# Reading a nanobody interface on a winged helix-turn-helix protein

The target is an ArnR1-like winged helix-turn-helix domain-containing protein from Candidatus Hadarchaeia: MGVSEDINWLKGDEEGVGKVFLLIADKGSAGSRELHELFGVEDWWPVKSHLQALINRGLVAETEGSYRLTESGRKVLEGFKAMEYVPRV

The starting nanobody is: EVQLVESGGGLVKPGGSLRLSCAASGFYFSERFMFWFRQAPGKEREFVSAILVDGRTYYADSVKGRFTISRDNAKNSLYLQMNSLRAEDTAVYYCVTAVNRLRRMIFYWGQGTLVTVSS

Predicted structure:
Amino acid sequence: MGVSEDINWLKGDEEGVGKVFLLIADKGSAGSRELHELFGVEDWWPVKSHLQALINRGLVAETEGSYRLTESGRKVLEGFKAMEYVPRV
Amino acid sequence: EVQLVESGGGLVKPGGSLRLSCAASGFYFSERFMFWFRQAPGKEREFVSAILVDGRTYYADSVKGRFTISRDNAKNSLYLQMNSLRAEDTAVYYCVTAVNRLRRMIFYWGQGTLVTVSS
């Protein structure tokens, strides 16, 4: 999956998968309970669904109940943050 | 139409330096955010550096302190000064600009210039 496609995928769900991605990036590593609390929804299933999507795409890895960005995820994060400054047209 | 043409790539030994250039046309260069991306053999394209309209710069962690992005708006040119090159910097380097339209980034890529860092 190319970096531009990953950036657009994350931007396409800013309140879902994109939010979870950025929360993991900000914490370095996080458990599902912590992510659920930070995400701020009553039902945990949207967070679990987002985590699985991030794992399937190779941007996040799970180790011993903790989630962290993969090497690919960190590279995507750098481009994603740089692109946030590009104004909408 | 947007055109981006990179130059300055080549073969260099580890620890060496190269300066990449990008000639831009077909848009108002001074009003556009500009980027360098790269693609190593067998890997996905990755962000290297950005320079914003106001002159702020951003770098991937892997190149920070070694690479310097700059622009010359009078010449419609973007540059990447690469110092302390490592084998891991071997890649095709792309000059990039992007527009954010309807919540979708449209990327414009140059043809790329090959940098090979080898003994």

The site combines the target's N-terminal helix, its helix around Lys75 to Tyr85, and the tail ending at Val89. The nanobody's framework lies against the later helix, CDR1 and CDR2 gather around target Met83 and Tyr85, and CDR3 reaches both the N-terminal helix and the tail. Numbering is sequential along each chain, with no antibody scheme.

Every structure and binding outcome here comes from computation, not experiment. Each candidate is compared with its parent, the best design so far.

## Phe33Asn and Met105Phe

One would expect the Phe33Asn, Met105Phe candidate to bind more tightly than the start. In CDR3, Phe105 keeps methionine's contacts with target Asn8, Lys11 and Met83, and trades target Val86 for Ile7. In CDR1, Asn33 gives up packing along target Tyr85 to Pro87 for a hydrogen bond to the Tyr85 backbone. The salt bridge from binder Arg103 to target Glu14 is lost. Either mutation could supply the gain, and both are carried forward.

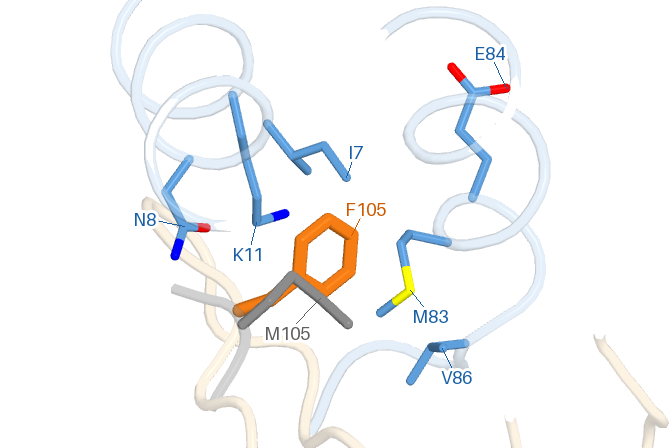
Met105Phe among target Ile7, Asn8, Lys11 and Met83, with the old side chain gray, the new one orange and target residues blue. Dashes in these pictures mark polar contacts in a single prediction; the text follows the consensus of the predictions, so the two can differ.

## Val99Met and Phe105Met

For Val99Met with Phe105Met, the computed call is far worse, and the parent stays. In the parent, Val99 rests on target Val89 while the Phe105 ring spans both helices; the candidate cannot be placed reliably. Losing the ring plausibly hurts, but the start also has Met105, so the longer side chain at 99 may share the blame.

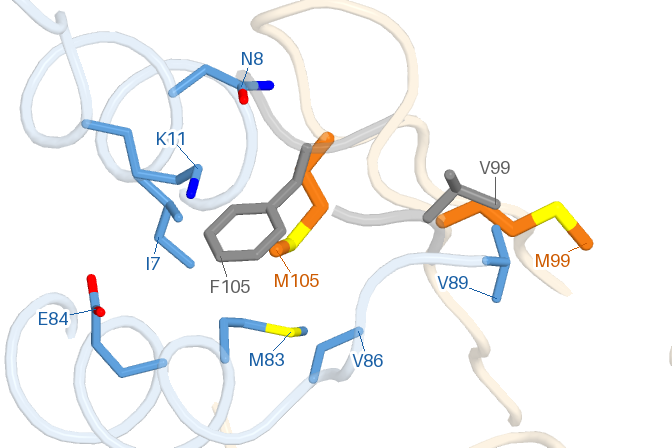
Phe105Met and Val99Met with target Ile7, Lys11, Met83 and Val89.

## Tyr58Phe and Phe105Thr

Tyr58Phe with Phe105Thr is flagged for a large predicted affinity loss and is set aside. In CDR2, Phe58 still lies against target Tyr85. Thr105 hydrogen-bonds to target Lys11 but no longer packs against it, Ile7 or Met83. The likelier problem is therefore position 105, where a small polar group seems a poor substitute for buried hydrophobic surface.

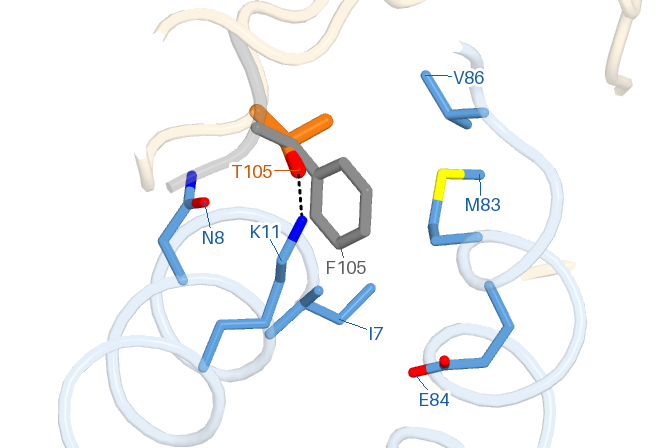
Phe105Thr beside target Ile7, Asn8, Lys11 and Met83.

## Phe105Lys and Phe107Ser

Phe105Lys with Phe107Ser greatly weakens predicted affinity, so neither is kept. No dependable complex emerges. In the parent, both CDR3 rings touch target Ile7 and Met83, so the mutations presumably uncover that hydrophobic patch while bringing a positive charge near target Lys11.

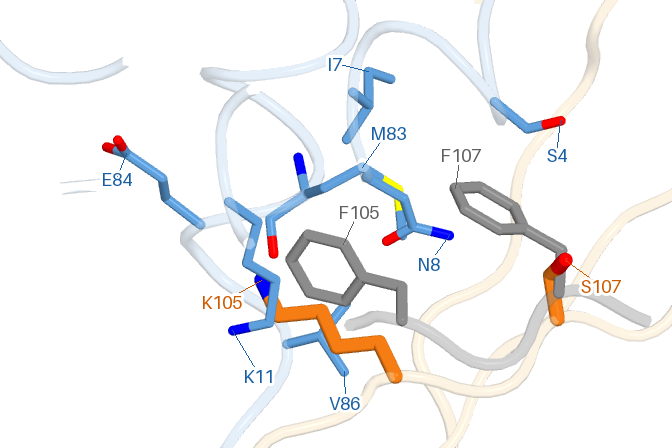
Phe105Lys and Phe107Ser laid onto the parent's pose, with target Ser4, Ile7, Lys11 and Met83.

## Arg104Thr and Phe107Glu

One would expect the Arg104Thr, Phe107Glu candidate to bind far more weakly than the parent, which stands. The parent's Arg104 leans on target Asn8, and its Phe107 covers target Ser4, Ile7 and Met83. The new binding mode is uncertain, but burying a carboxylate against that largely nonpolar surface would probably be costly.

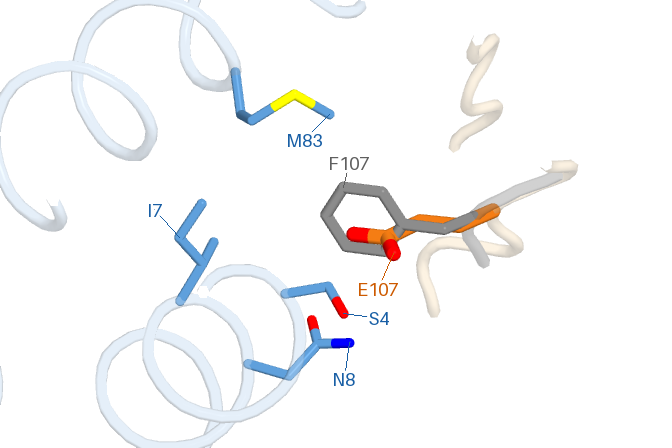
Phe107Glu laid onto the parent's pose, near target Ser4, Ile7, Asn8 and Met83.

## Asn100Tyr and Phe105Asn

The modelled call on Asn100Tyr with Phe105Asn is far worse, and both are dropped. The parent's Asn100, in CDR3, hydrogen-bonds to target Lys11 and the backbone of Val86, tying helix to tail. Tyrosine may be too bulky for that role, and Asn105 lacks the ring's hydrophobic surface. Without a trustworthy structure, both explanations remain tentative.

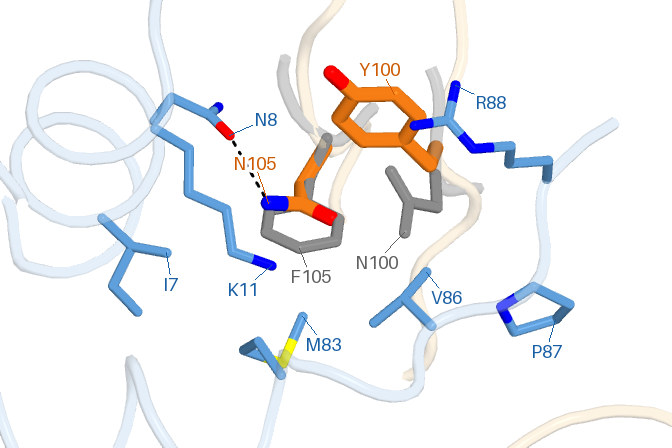
Asn100Tyr and Phe105Asn with target Ile7, Lys11, Met83, Val86 and Arg88.

## Tyr28Thr and Ile106Asp

Tyr28Thr with Ile106Asp is flagged for a predicted affinity gain, and this candidate becomes the parent. Neither position 28 in CDR1 nor 106 in CDR3 touches the target consistently, before or after mutation. The contacts do not explain the improvement.

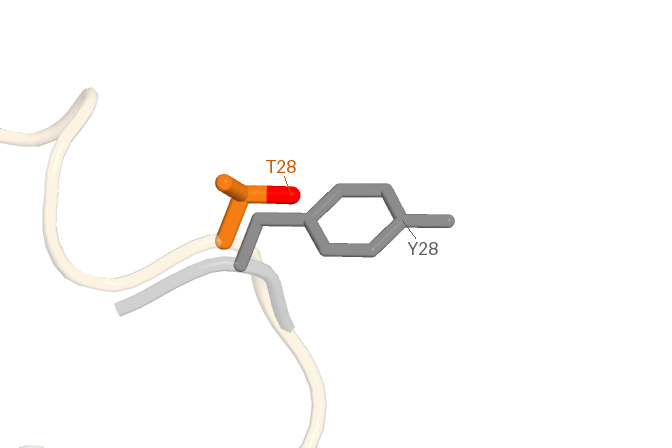
Tyr28Thr, with no target residue close enough to be drawn.

## Glu31Arg and Leu102Gly

Glu31Arg with Leu102Gly improves predicted affinity, and both join the parent. In CDR3, Leu102 only grazes target Lys11 and Arg88, whereas Gly102 makes a backbone hydrogen bond to Lys11 as binder Arg101 loses its own. Binder Phe105 now also reaches target Val86. Glycine's flexibility may let the loop settle more closely. Position 31 in CDR1 has no stable contact either way, though its charge reversal could contribute.

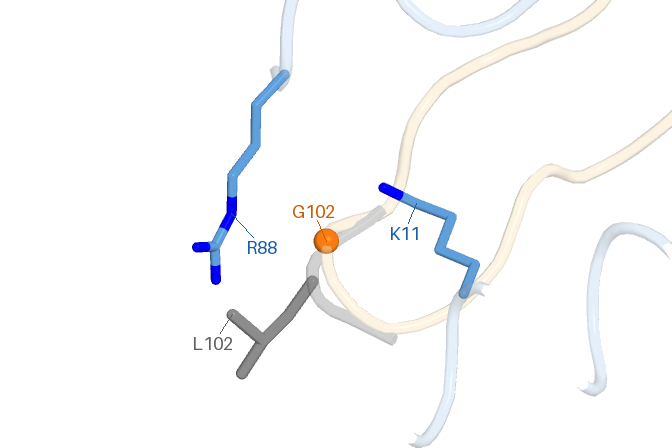
Leu102Gly beside target Lys11 and Arg88.

## Asp54Asn and Asn100Asp

One would expect the Asp54Asn, Asn100Asp candidate to bind more weakly, so the parent is retained. Position 54 in CDR2 makes no lasting contact. Asp100 forms a salt bridge with target Lys11, but loses the hydrogen bond to the Val86 backbone and the packing against Val86 and Pro87. An amide can donate a hydrogen bond where a carboxylate cannot, and the new charge pair apparently fails to compensate.

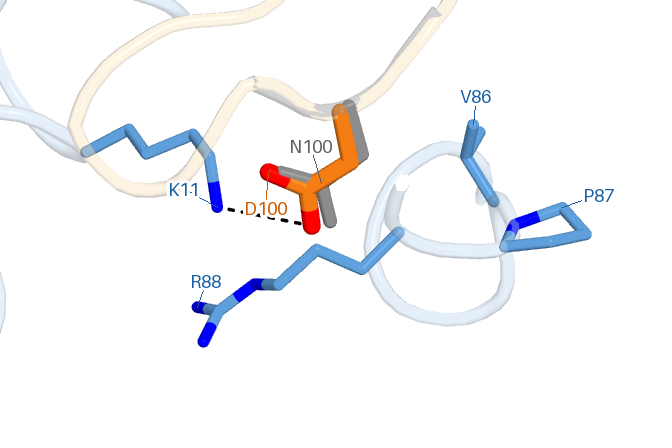
Asn100Asp with target Lys11, Val86, Pro87 and Arg88.

## Leu52Lys and Phe107Leu

For Leu52Lys with Phe107Leu, the prediction is far worse, and neither goes forward. Leu107 still meets target Ser4 and Met83 but misses Ile7, suggesting that hydrophobicity without the ring's reach is insufficient. In CDR2, Lys52 swaps packing against target Tyr85 for hydrogen bonds to the backbones of Ala82 and Tyr85, while binder Asn33 loses its bond there. Either change could be responsible.

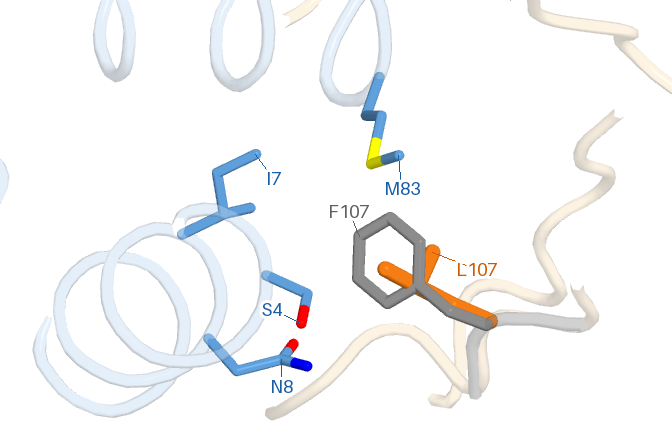
Phe107Leu near target Ser4, Ile7, Asn8 and Met83.

## Phe35Ile and Tyr58Arg

Phe35Ile with Tyr58Arg is flagged for a large computed affinity loss, leaving the parent in place. Phe35 in CDR1 covers target Ala82, Met83 and Val86; isoleucine reaches only Met83. Arg58 leaves target Tyr85 for Lys81, although binder Arg56 picks up Tyr85. Removing the two rings probably thins the packing at this end of the helix.

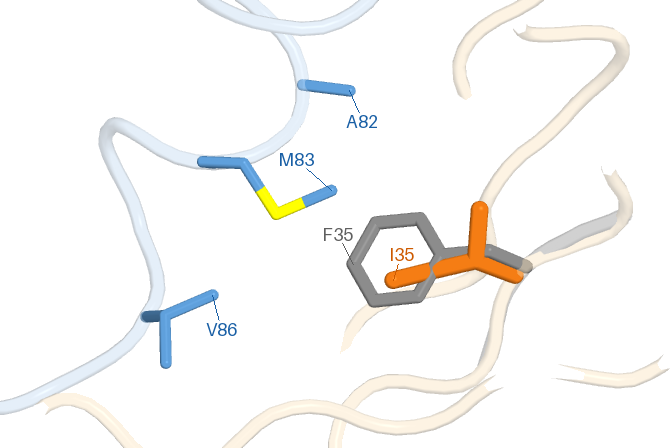
Phe35Ile against target Ala82, Met83 and Val86.

## Ala98Tyr and Phe107Ser

Ala98Tyr with Phe107Ser sharply weakens modelled affinity and is not kept. The parent's Ala98, in CDR3, just brushes target Met83 and Val86. The candidate has no convincing placement, so one can only infer that tyrosine crowds this spot, that serine leaves target Ile7 and Met83 poorly covered, or both.

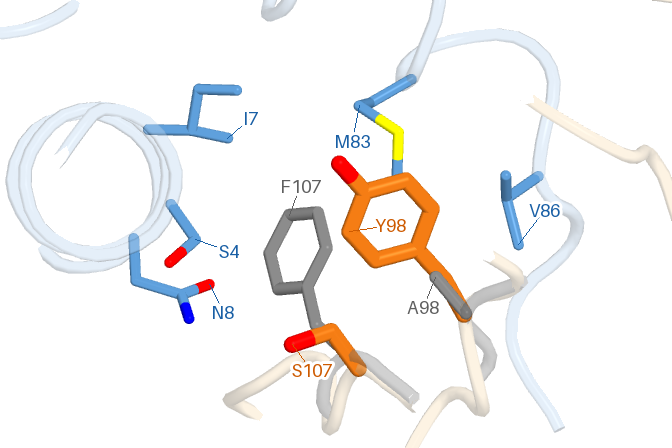
Phe107Ser and Ala98Tyr laid onto the parent's pose, with target Ser4, Ile7, Met83 and Val86.

## Phe35Tyr and Asn100Gln

One would expect the Phe35Tyr, Asn100Gln candidate to bind far more weakly, and the parent stays. Tyr35 gains a hydrogen bond to the backbone of target Ala82, and Gln100 a main-chain bond to target Pro87, yet both lose target Val86. The hydrogen bonds from binder positions 100 and 102 to target Lys11 also disappear. These are conservative substitutions, which suggests a fit with little room for extra atoms.

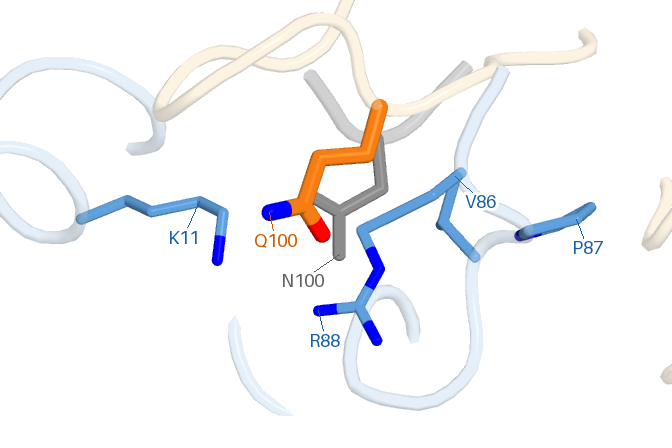
Asn100Gln with target Lys11, Val86, Pro87 and Arg88.

## Val99Tyr and Phe105Tyr

The computed call on Val99Tyr with Phe105Tyr is no real difference, so the parent is unchanged. Tyr99 rests on target Val89 as valine does. Tyr105 preserves all of phenylalanine's contacts and adds a hydrogen bond to the backbone of target Met83. The ring appears to be what matters, with the new bond perhaps only repaying the cost of desolvating the hydroxyl.

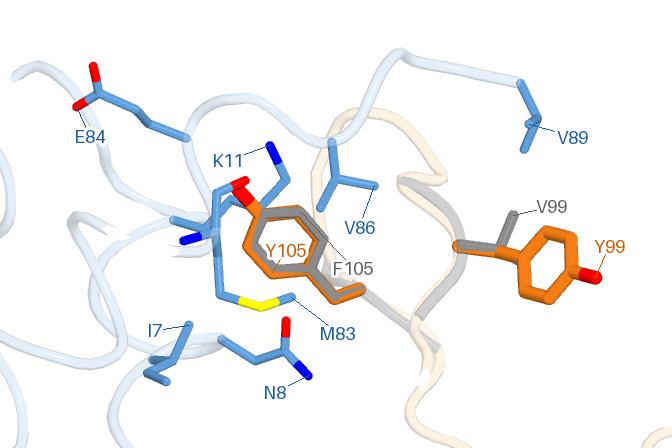
Phe105Tyr and Val99Tyr with target Ile7, Lys11, Met83, Val86 and Val89.

## Ala98Tyr and Gly102Tyr

Ala98Tyr with Gly102Tyr is flagged for a large predicted drop in affinity and is set aside. Tyr98 packs against target Met83, but Tyr102 loses glycine's bond to target Lys11 and finds no stable replacement. Binder Phe35 loses contact with target Val86, and binder Asn100 its hydrogen bond to that residue. The added bulk seems to disturb CDR3 and its neighbours.

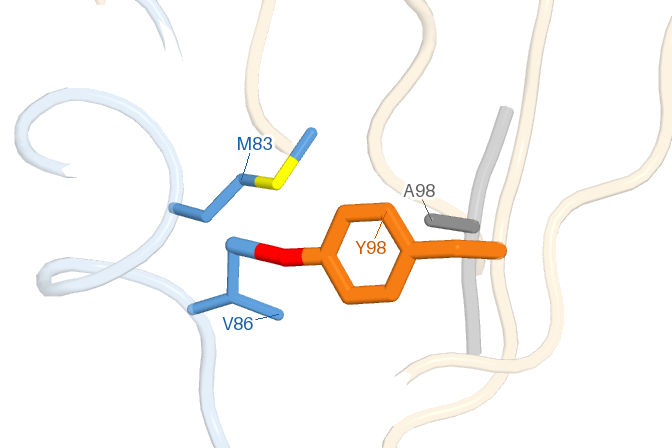
Ala98Tyr beside target Met83 and Val86.

## Phe35Trp and Phe105Glu

Phe35Trp with Phe105Glu greatly weakens expected affinity, and neither is retained. The model gives no reliable arrangement. Both parent rings touch target Met83 and Val86; tryptophan may overfill that space, while glutamate would put a charge against it.

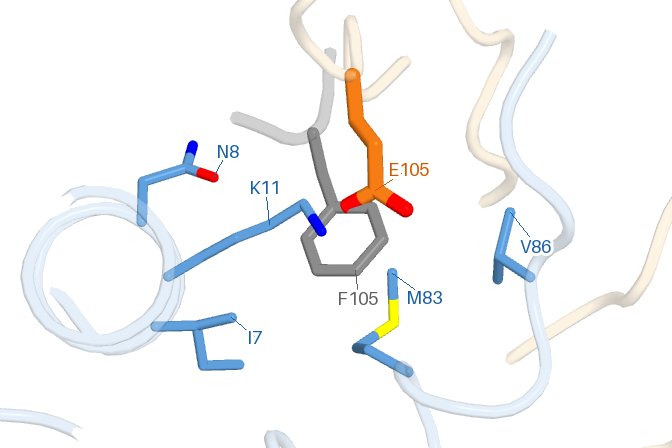
Phe105Glu laid onto the parent's pose, with target Ile7, Lys11, Met83 and Val86.

## The best design and what the target wants

The best design carries Tyr28Thr, Glu31Arg, Phe33Asn, Leu102Gly, Met105Phe and Ile106Asp. Its interface is confidently modelled, and it is predicted to bind far better than the start.

Its sequence is: EVQLVESGGGLVKPGGSLRLSCAASGFTFSRRNMFWFRQAPGKEREFVSAILVDGRTYYADSVKGRFTISRDNAKNSLYLQMNSLRAEDTAVYYCVTAVNRGRRFDFYWGQGTLVTVSS

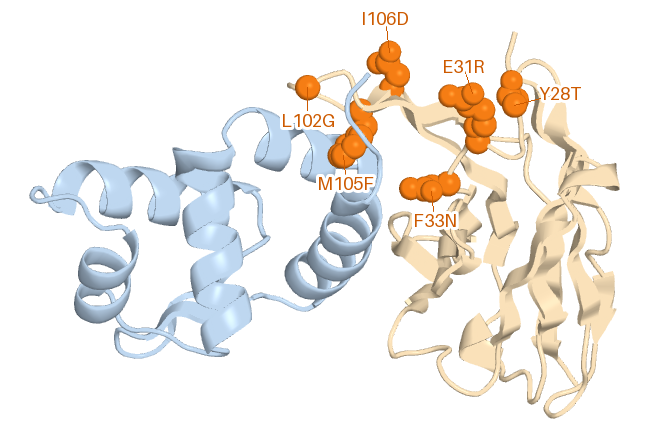
The whole final complex, with the target pale blue, the binder pale orange and side chains that differ from the start as orange spheres.

The predictions favor aromatic cover over target Ile7, Met83 and Val86: phenylalanine at binder positions 35 and 107, and phenylalanine or tyrosine at 105. They also favor Asn100 linking target Lys11 to the tail's backbone, small residues at binder positions 98 and 102, and binder Asn33, Leu52 and Tyr58 around target Tyr85. In the framework, Phe37 meets target Val3, Glu46 pairs with target Lys75, and Phe47 lies along the later helix, though none of these is varied.

The predictions argue against small or charged residues at binder positions 105 and 107, resizing Phe35, replacing Asn100 even with a close relative, and adding bulk at 98 or 102. Because the mutations come in pairs, each preference is an inference. Across the series, candidates that lose packing on the hydrophobic patch tend to fare poorly in the models, even when they gain a hydrogen bond or salt bridge.